# Design review: a nanobody against a BrnT family toxin

The target is a bacterial BrnT family toxin.

Target sequence: MRFEWDPGKATANLKKHGVSFEEAKTVFYDEFAVQFFDDAHSGQEDRFIMLGMSSEANLLVVCHCEREGEDVVRIISARKATKSETRHYSGG

Starting nanobody, numbered sequentially rather than by an antibody scheme: QLQLVESGGGLVQAGGSMRLSCAASRNISKMEMGWHRQAPGKQRELVAKILRSLTELADSVKGRFTISRDNTKNTVYLQMNSLKVEDTAVYYCAAPAGFRGDAYWGQGTQVTVSS

Here is the predicted structure of the unmutated complex.
Amino acid sequence: MRFEWDPGKATANLKKHGVSFEEAKTVFYDEFAVQFFDDAHSGQEDRFIMLGMSSEANLLVVCHCEREGEDVVRIISARKATKSETRHYSGG
Amino acid sequence: QLQLVESGGGLVQAGGSMRLSCAASRNISKMEMGWHRQAPGKQRELVAKILRSLTELADSVKGRFTISRDNTKNTVYLQMNSLKVEDTAVYYCAAPAGFRGDAYWGQGTQVTVSS
């Protein structure tokens, strides 16, 4: 699994949400992470939301798309989950 | 854009077994997938759900039904054993569509249990 992102969006995301895309990619190795289809932002390209625990023990919401038959994950945005969103994560 | 297609329903005698399949048009291996059912005149109810290796079954079907999946086929299964007349319903496969409780649904498959 490979990761890519726009460096400008990564910088903006860190300023806005306090979450680096380097931390965000670690969510994809959480065996309890749950993926949702992001119908609201899916157009010509399917978008997804991954809810999962980062390597820094933060529960994150990571908006992404998949490329090359799911071999490449493009990270679009990342933020900490809200209290209501935490209920969707069962962990452990 | 996510399409779910159920199959495997039909007529079965009480005490019998049946396996339902739900084929998805996208990779569902990381999604929480569920089976729901709706009997005539009743509200749709959750029967089973699966997230990765974690499963949960409704109390009314525990010990009789099993949910599983084959990620290489993007398919979720509902194995139904020791069927009862009250299990008669249309069975629907579901996948979540965001955080607001919206879901993708299949068209459903009829299961009819005769005494």

Nothing here is measured; all structures and effects on binding are computed predictions.

## 1. L54→I

Binder L54, in CDR2, rests against target F32. The L54→I variant shows essentially unchanged predicted binding. Isoleucine keeps that contact, suggesting that either aliphatic shape suits the aromatic ring. The starting design remains the incumbent.

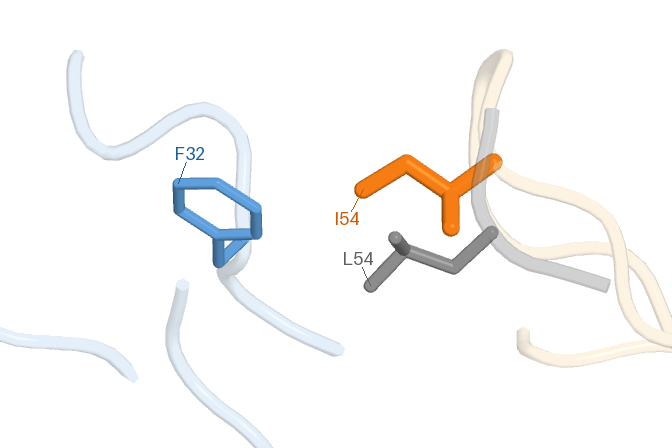
L54→I beside target F32, with the old side chain gray, the new one orange and target residues blue. In every panel, a dashed line is a polar contact in that particular model; the discussion ignores those that don't recur across predictions.

## 2. R26→Q

Consider R26→Q, which replaces a CDR1 arginine salt-bridged to target D46. Relative to the incumbent, predicted affinity is lowered. Glutamine still hydrogen-bonds to D46, but a neutral amide probably offers this acidic surface less than a positive charge does. R26 stays.

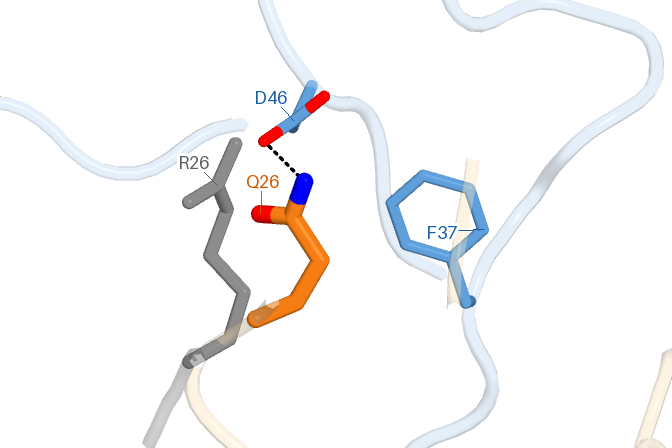
R26→Q with target F37 and D46.

## 3. E32→R

Binder E32, in CDR1, only grazes target V34. The E32→R variant is expected to bind more strongly than the incumbent. Arginine lies against V34 and hydrogen-bonds to the backbone of target H88. Both the added contacts and the removal of a carboxylate from beside a hydrophobic residue may contribute. This candidate becomes the incumbent.

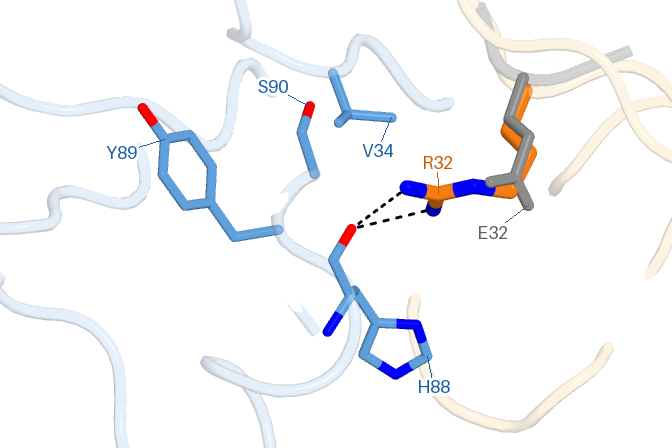
E32→R with target V34, H88, Y89 and S90.

## 4. F99→H

Binder F99, in CDR3, nestles among target F36, I49, V61, E85 and H88, and its backbone hydrogen-bonds to H88. The F99→H variant's modelled affinity probably stays level with the incumbent's. Histidine keeps most of the packing and adds hydrogen bonds to target R79 and E85, while binder K30 gains a salt bridge to target E66. These polar gains may offset a less hydrophobic ring. F99 stays.

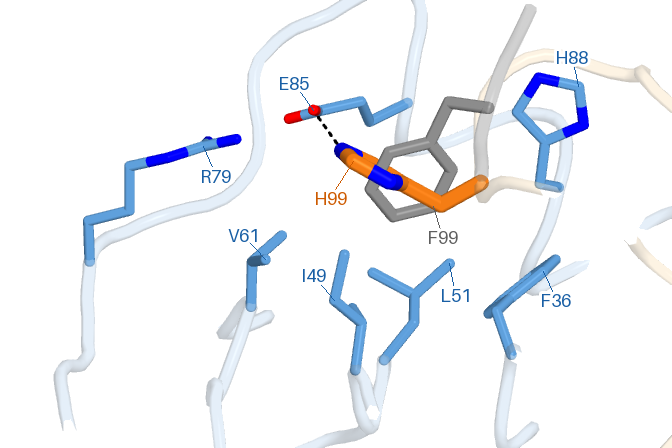
F99→H among target F36, I49, V61, R79, E85 and H88.

## 5. M31→Y

Binder M31, in CDR1, touches target Q35, F37 and F48. The M31→Y variant shows reduced predicted binding. Tyrosine keeps only Q35 of those partners, so its rigid ring seems unable to settle against the phenylalanines as flexible methionine does. The change is dropped.

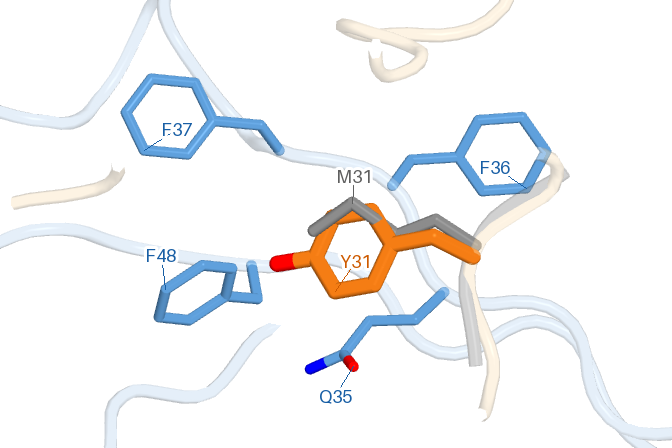
M31→Y with target Q35, F37 and F48.

## 6. R32→M

Consider R32→M, at the binder arginine that meets target V34 and the H88 backbone. Predicted affinity falls relative to the incumbent. Methionine finds no stable contact with the target, and plausibly takes up room while giving nothing back. R32 stays.

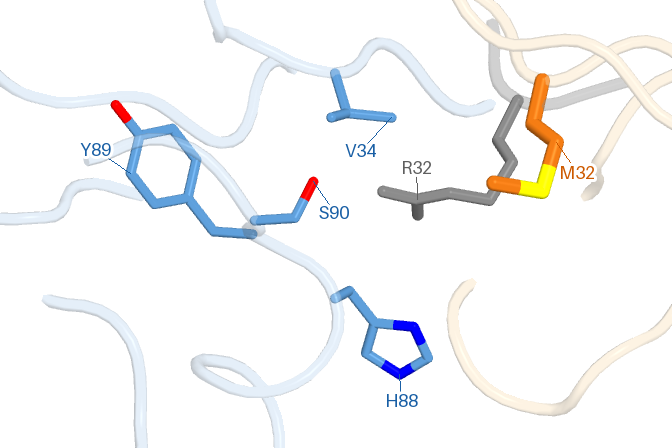
R32→M with target V34 and H88.

## 7. R32→Q

R32→Q puts a neutral amide in place of the same arginine, beside target V34 and H88. This variant is expected to bind more weakly than the incumbent. Glutamine merely brushes V34 and, although it can donate hydrogen bonds, is perhaps too short to reach the H88 backbone. The incumbent stands.

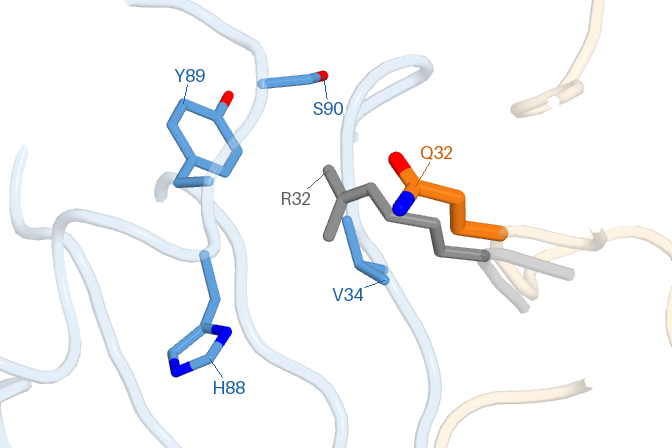
R32→Q with target V34 and H88.

## 8. R32→F

R32→F sets an aromatic ring where arginine spans target V34 and H88. The variant's computed affinity probably sinks below the incumbent's. Phenylalanine keeps the V34 contact without the hydrogen bond, and binder M31 loses target F37, hinting that the ring disturbs neighbouring packing. R32 is retained.

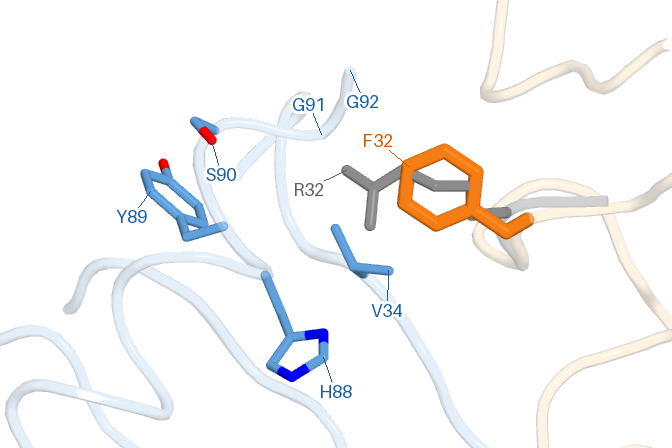
R32→F with target V34 and H88 through G92.

## 9. R32→I

R32→I exchanges the arginine touching target V34 and H88 for a β-branched side chain. The variant shows greatly reduced predicted binding. Isoleucine contacts V34 but cannot bond to H88; binder F99 also loses its backbone hydrogen bond to H88, and binder M31 parts from target F37. Bulk close to the main chain may unsettle both CDR1 and CDR3. The change is dropped.

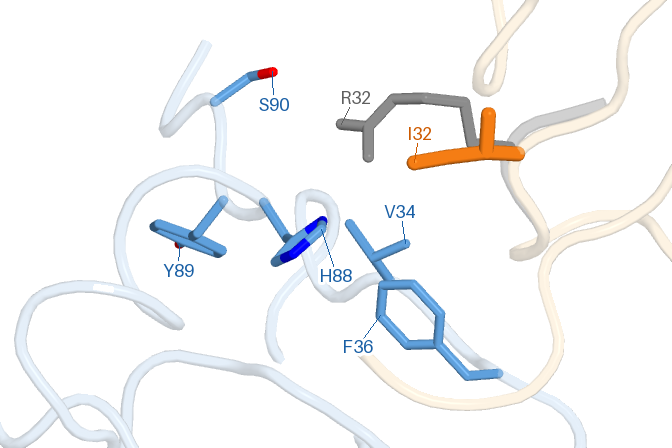
R32→I with target V34, F36 and H88.

## 10. K30→L

Consider K30→L, at a CDR1 residue whose backbone hydrogen-bonds to that of target Q35. Relative to the incumbent, predicted affinity is lowered. The backbone bond survives, so the contacts do not explain the loss, though removing a positive charge near acidic target residues could matter. K30 stays.

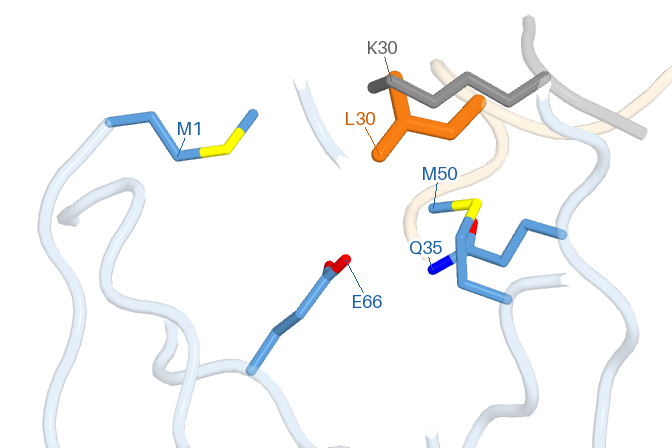
K30→L with target Q35, M50 and E66.

## 11. R32→A

R32→A trims away the side chain that reaches target V34 and H88. The variant is expected to bind on par with the incumbent. Alanine has no lasting target contact, but the interface rearranges: binder R26 leaves target D46 for E66 and F48, binder L2 gains a backbone hydrogen bond to D46, and binder M31 loses target F37.

A small residue may permit a compensating fit, so arginine's bond to H88 appears dispensable in this setting. With no clear gain, R32 stays.

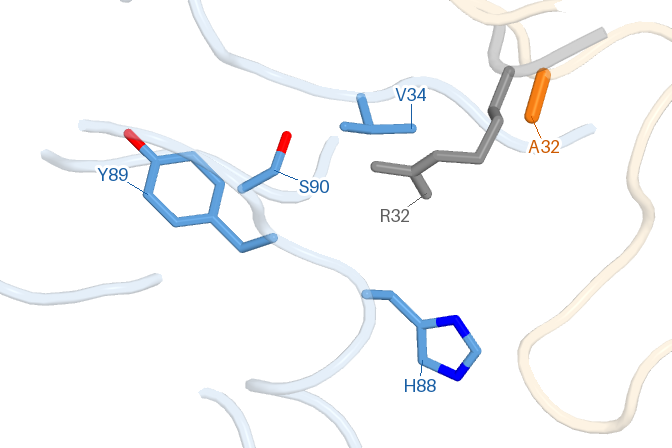
R32→A with target V34 and H88.

## 12. R32→Y

R32→Y offers a ring and a hydroxyl where arginine contacts target V34 and H88. The variant's modelled affinity probably drops below the incumbent's. Tyrosine leans on V34 but makes no bond to H88, and binder R26 loses its packing against target D46. As with phenylalanine, bulk without the hydrogen bond seems a poor trade. The incumbent stands.

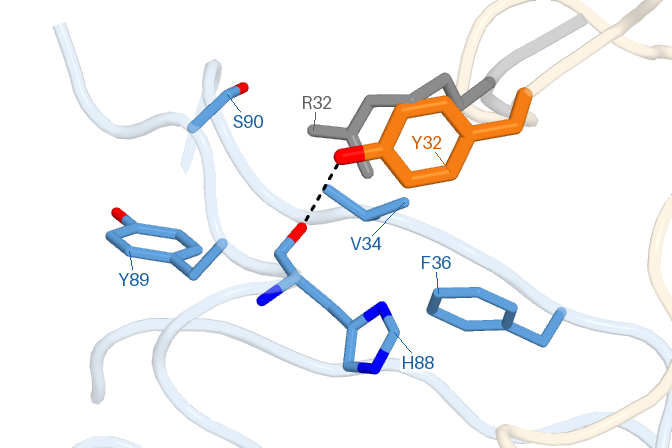
R32→Y with target V34, F36 and H88.

## 13. R52→H

Binder R52, in CDR2, lies against target E31 and hydrogen-bonds to the backbone of target E31 and A33. The R52→H variant shows greatly improved predicted binding. Histidine bonds to the backbone of target F32 and A33 and rests against F32. Its compact ring probably suits this loop by combining short-range hydrogen bonding with aromatic packing.

More distant shifts may also count. Binder R26 trades target D46 for Q35 and F48, the backbone of binder L2 bonds to D46, and binder M31 loses target F37. This candidate, carrying E32→R + R52→H, becomes the incumbent.

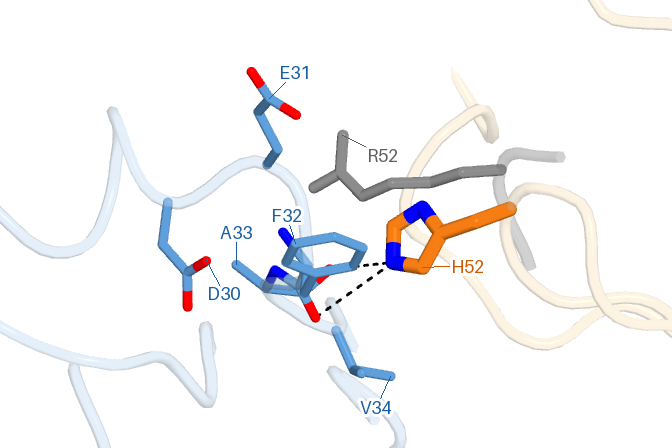
R52→H with target E31, F32 and A33.

## 14. N27→F

Consider N27→F, at a CDR1 residue that hydrogen-bonds through its backbone to target E70. Predicted affinity is lower than the incumbent's. That bond persists, leaving the result unexplained by contacts; a large hydrophobic ring may simply be ill suited beside an acidic loop. N27 stays.

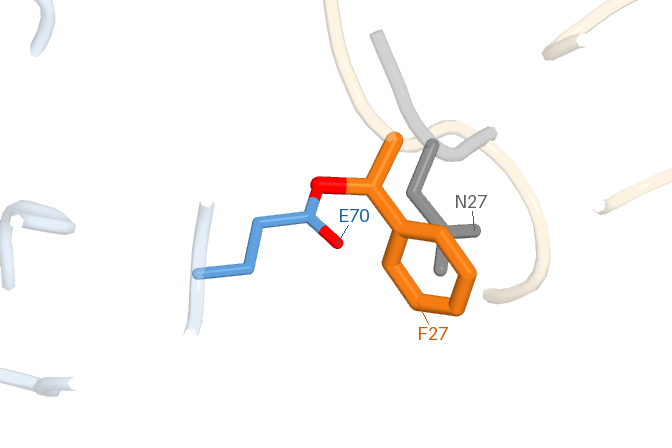
N27→F beside target E70.

## 15. F99→H

F99→H now enters a binder carrying H52, in which F99 still sits among target F36, I49, V61, E85 and H88. The variant is expected to bind more weakly than the incumbent. Histidine touches and hydrogen-bonds to E85 and keeps the backbone bond to H88, but loses the hydrophobic partners and makes no bond to target R79. It apparently matches phenylalanine only when it stays seated in the pocket. F99 is retained.

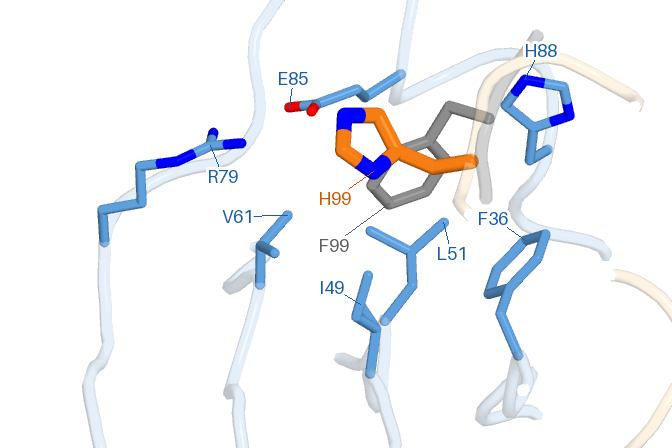
F99→H among target F36, I49, V61, E85 and H88.

## 16. A97→V

Binder A97, in CDR3, makes only glancing contact with target F37. The A97→V variant's predicted affinity probably rises above the incumbent's. Valine presses against target F37 and D39, and binder M31 regains F37, although binder L2 loses its bond to target D46. The extra methyl groups likely fill space that alanine leaves open. This candidate becomes the incumbent.

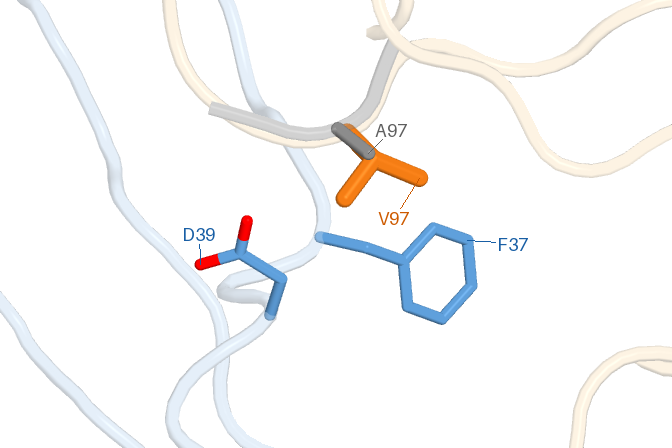
A97→V with target F37 and D39.

## 17. L51→H

Binder L51, in CDR2, contacts target V34 and S90. The L51→H variant shows reduced predicted binding. The new histidine touches target F32 and V34 and bonds to the target A33 backbone. However, binder H52 switches its hydrogen bond from the backbone of target F32 to that of E31, and binder K30 loses its bond to the target D30 backbone. The adjacent histidines may compete for the same loop. L51 stays.

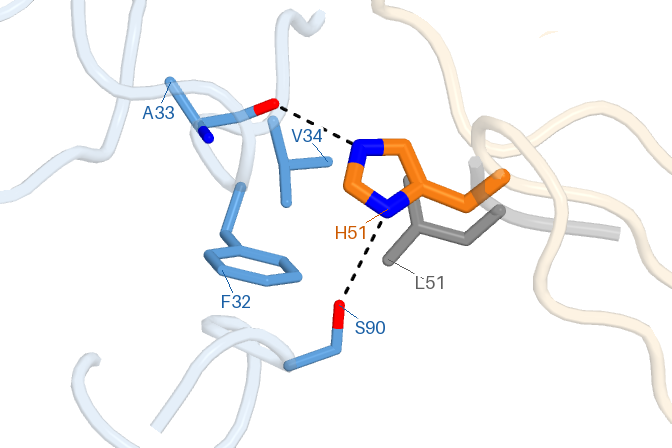
L51→H with target F32, A33, V34 and S90.

## The resulting design and what the target favors

The best design overall carries E32→R + R52→H + A97→V. It is predicted to bind far better than the start, with a confidently modelled interface.

Final sequence: QLQLVESGGGLVQAGGSMRLSCAASRNISKMRMGWHRQAPGKQRELVAKILHSLTELADSVKGRFTISRDNTKNTVYLQMNSLKVEDTAVYYCAAPVGFRGDAYWGQGTQVTVSS

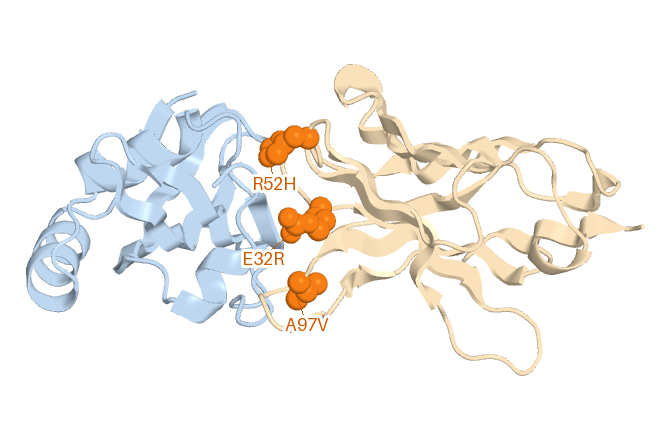
The final complex, with the target pale blue, the binder pale orange and side chains that differ from the start as orange spheres.

The predictions favor a binder built around the target's V34–F37 strand. Binder K30 pairs backbone to backbone with target Q35, as binder P96 and G98 do with target F37. Hydrophobic side chains flank this pairing: flexible methionine at binder position 31, valine at 97, and phenylalanine at 99 in the pocket lined by target F36, I49 and V61.

In CDR2, they favor histidine at 52 against the target's F32–A33 backbone, with leucine at 51 and either leucine or isoleucine at 54. In CDR1, they favor lysine at 30 and arginine at 26, which ends up salt-bridged to target E66 and E70. Binder position 32 suits an arginine that reaches the target H88 backbone, though alanine does about as well in the one background tried.

The changes to avoid, on these predictions, are neutral replacements like glutamine at binder position 26 or leucine at 30, large aromatics at 27 or 31, and histidine at 51 or, alongside H52, at 99. Sizeable side chains at 32 that miss the target H88 backbone are also disfavored, β-branched isoleucine most of all.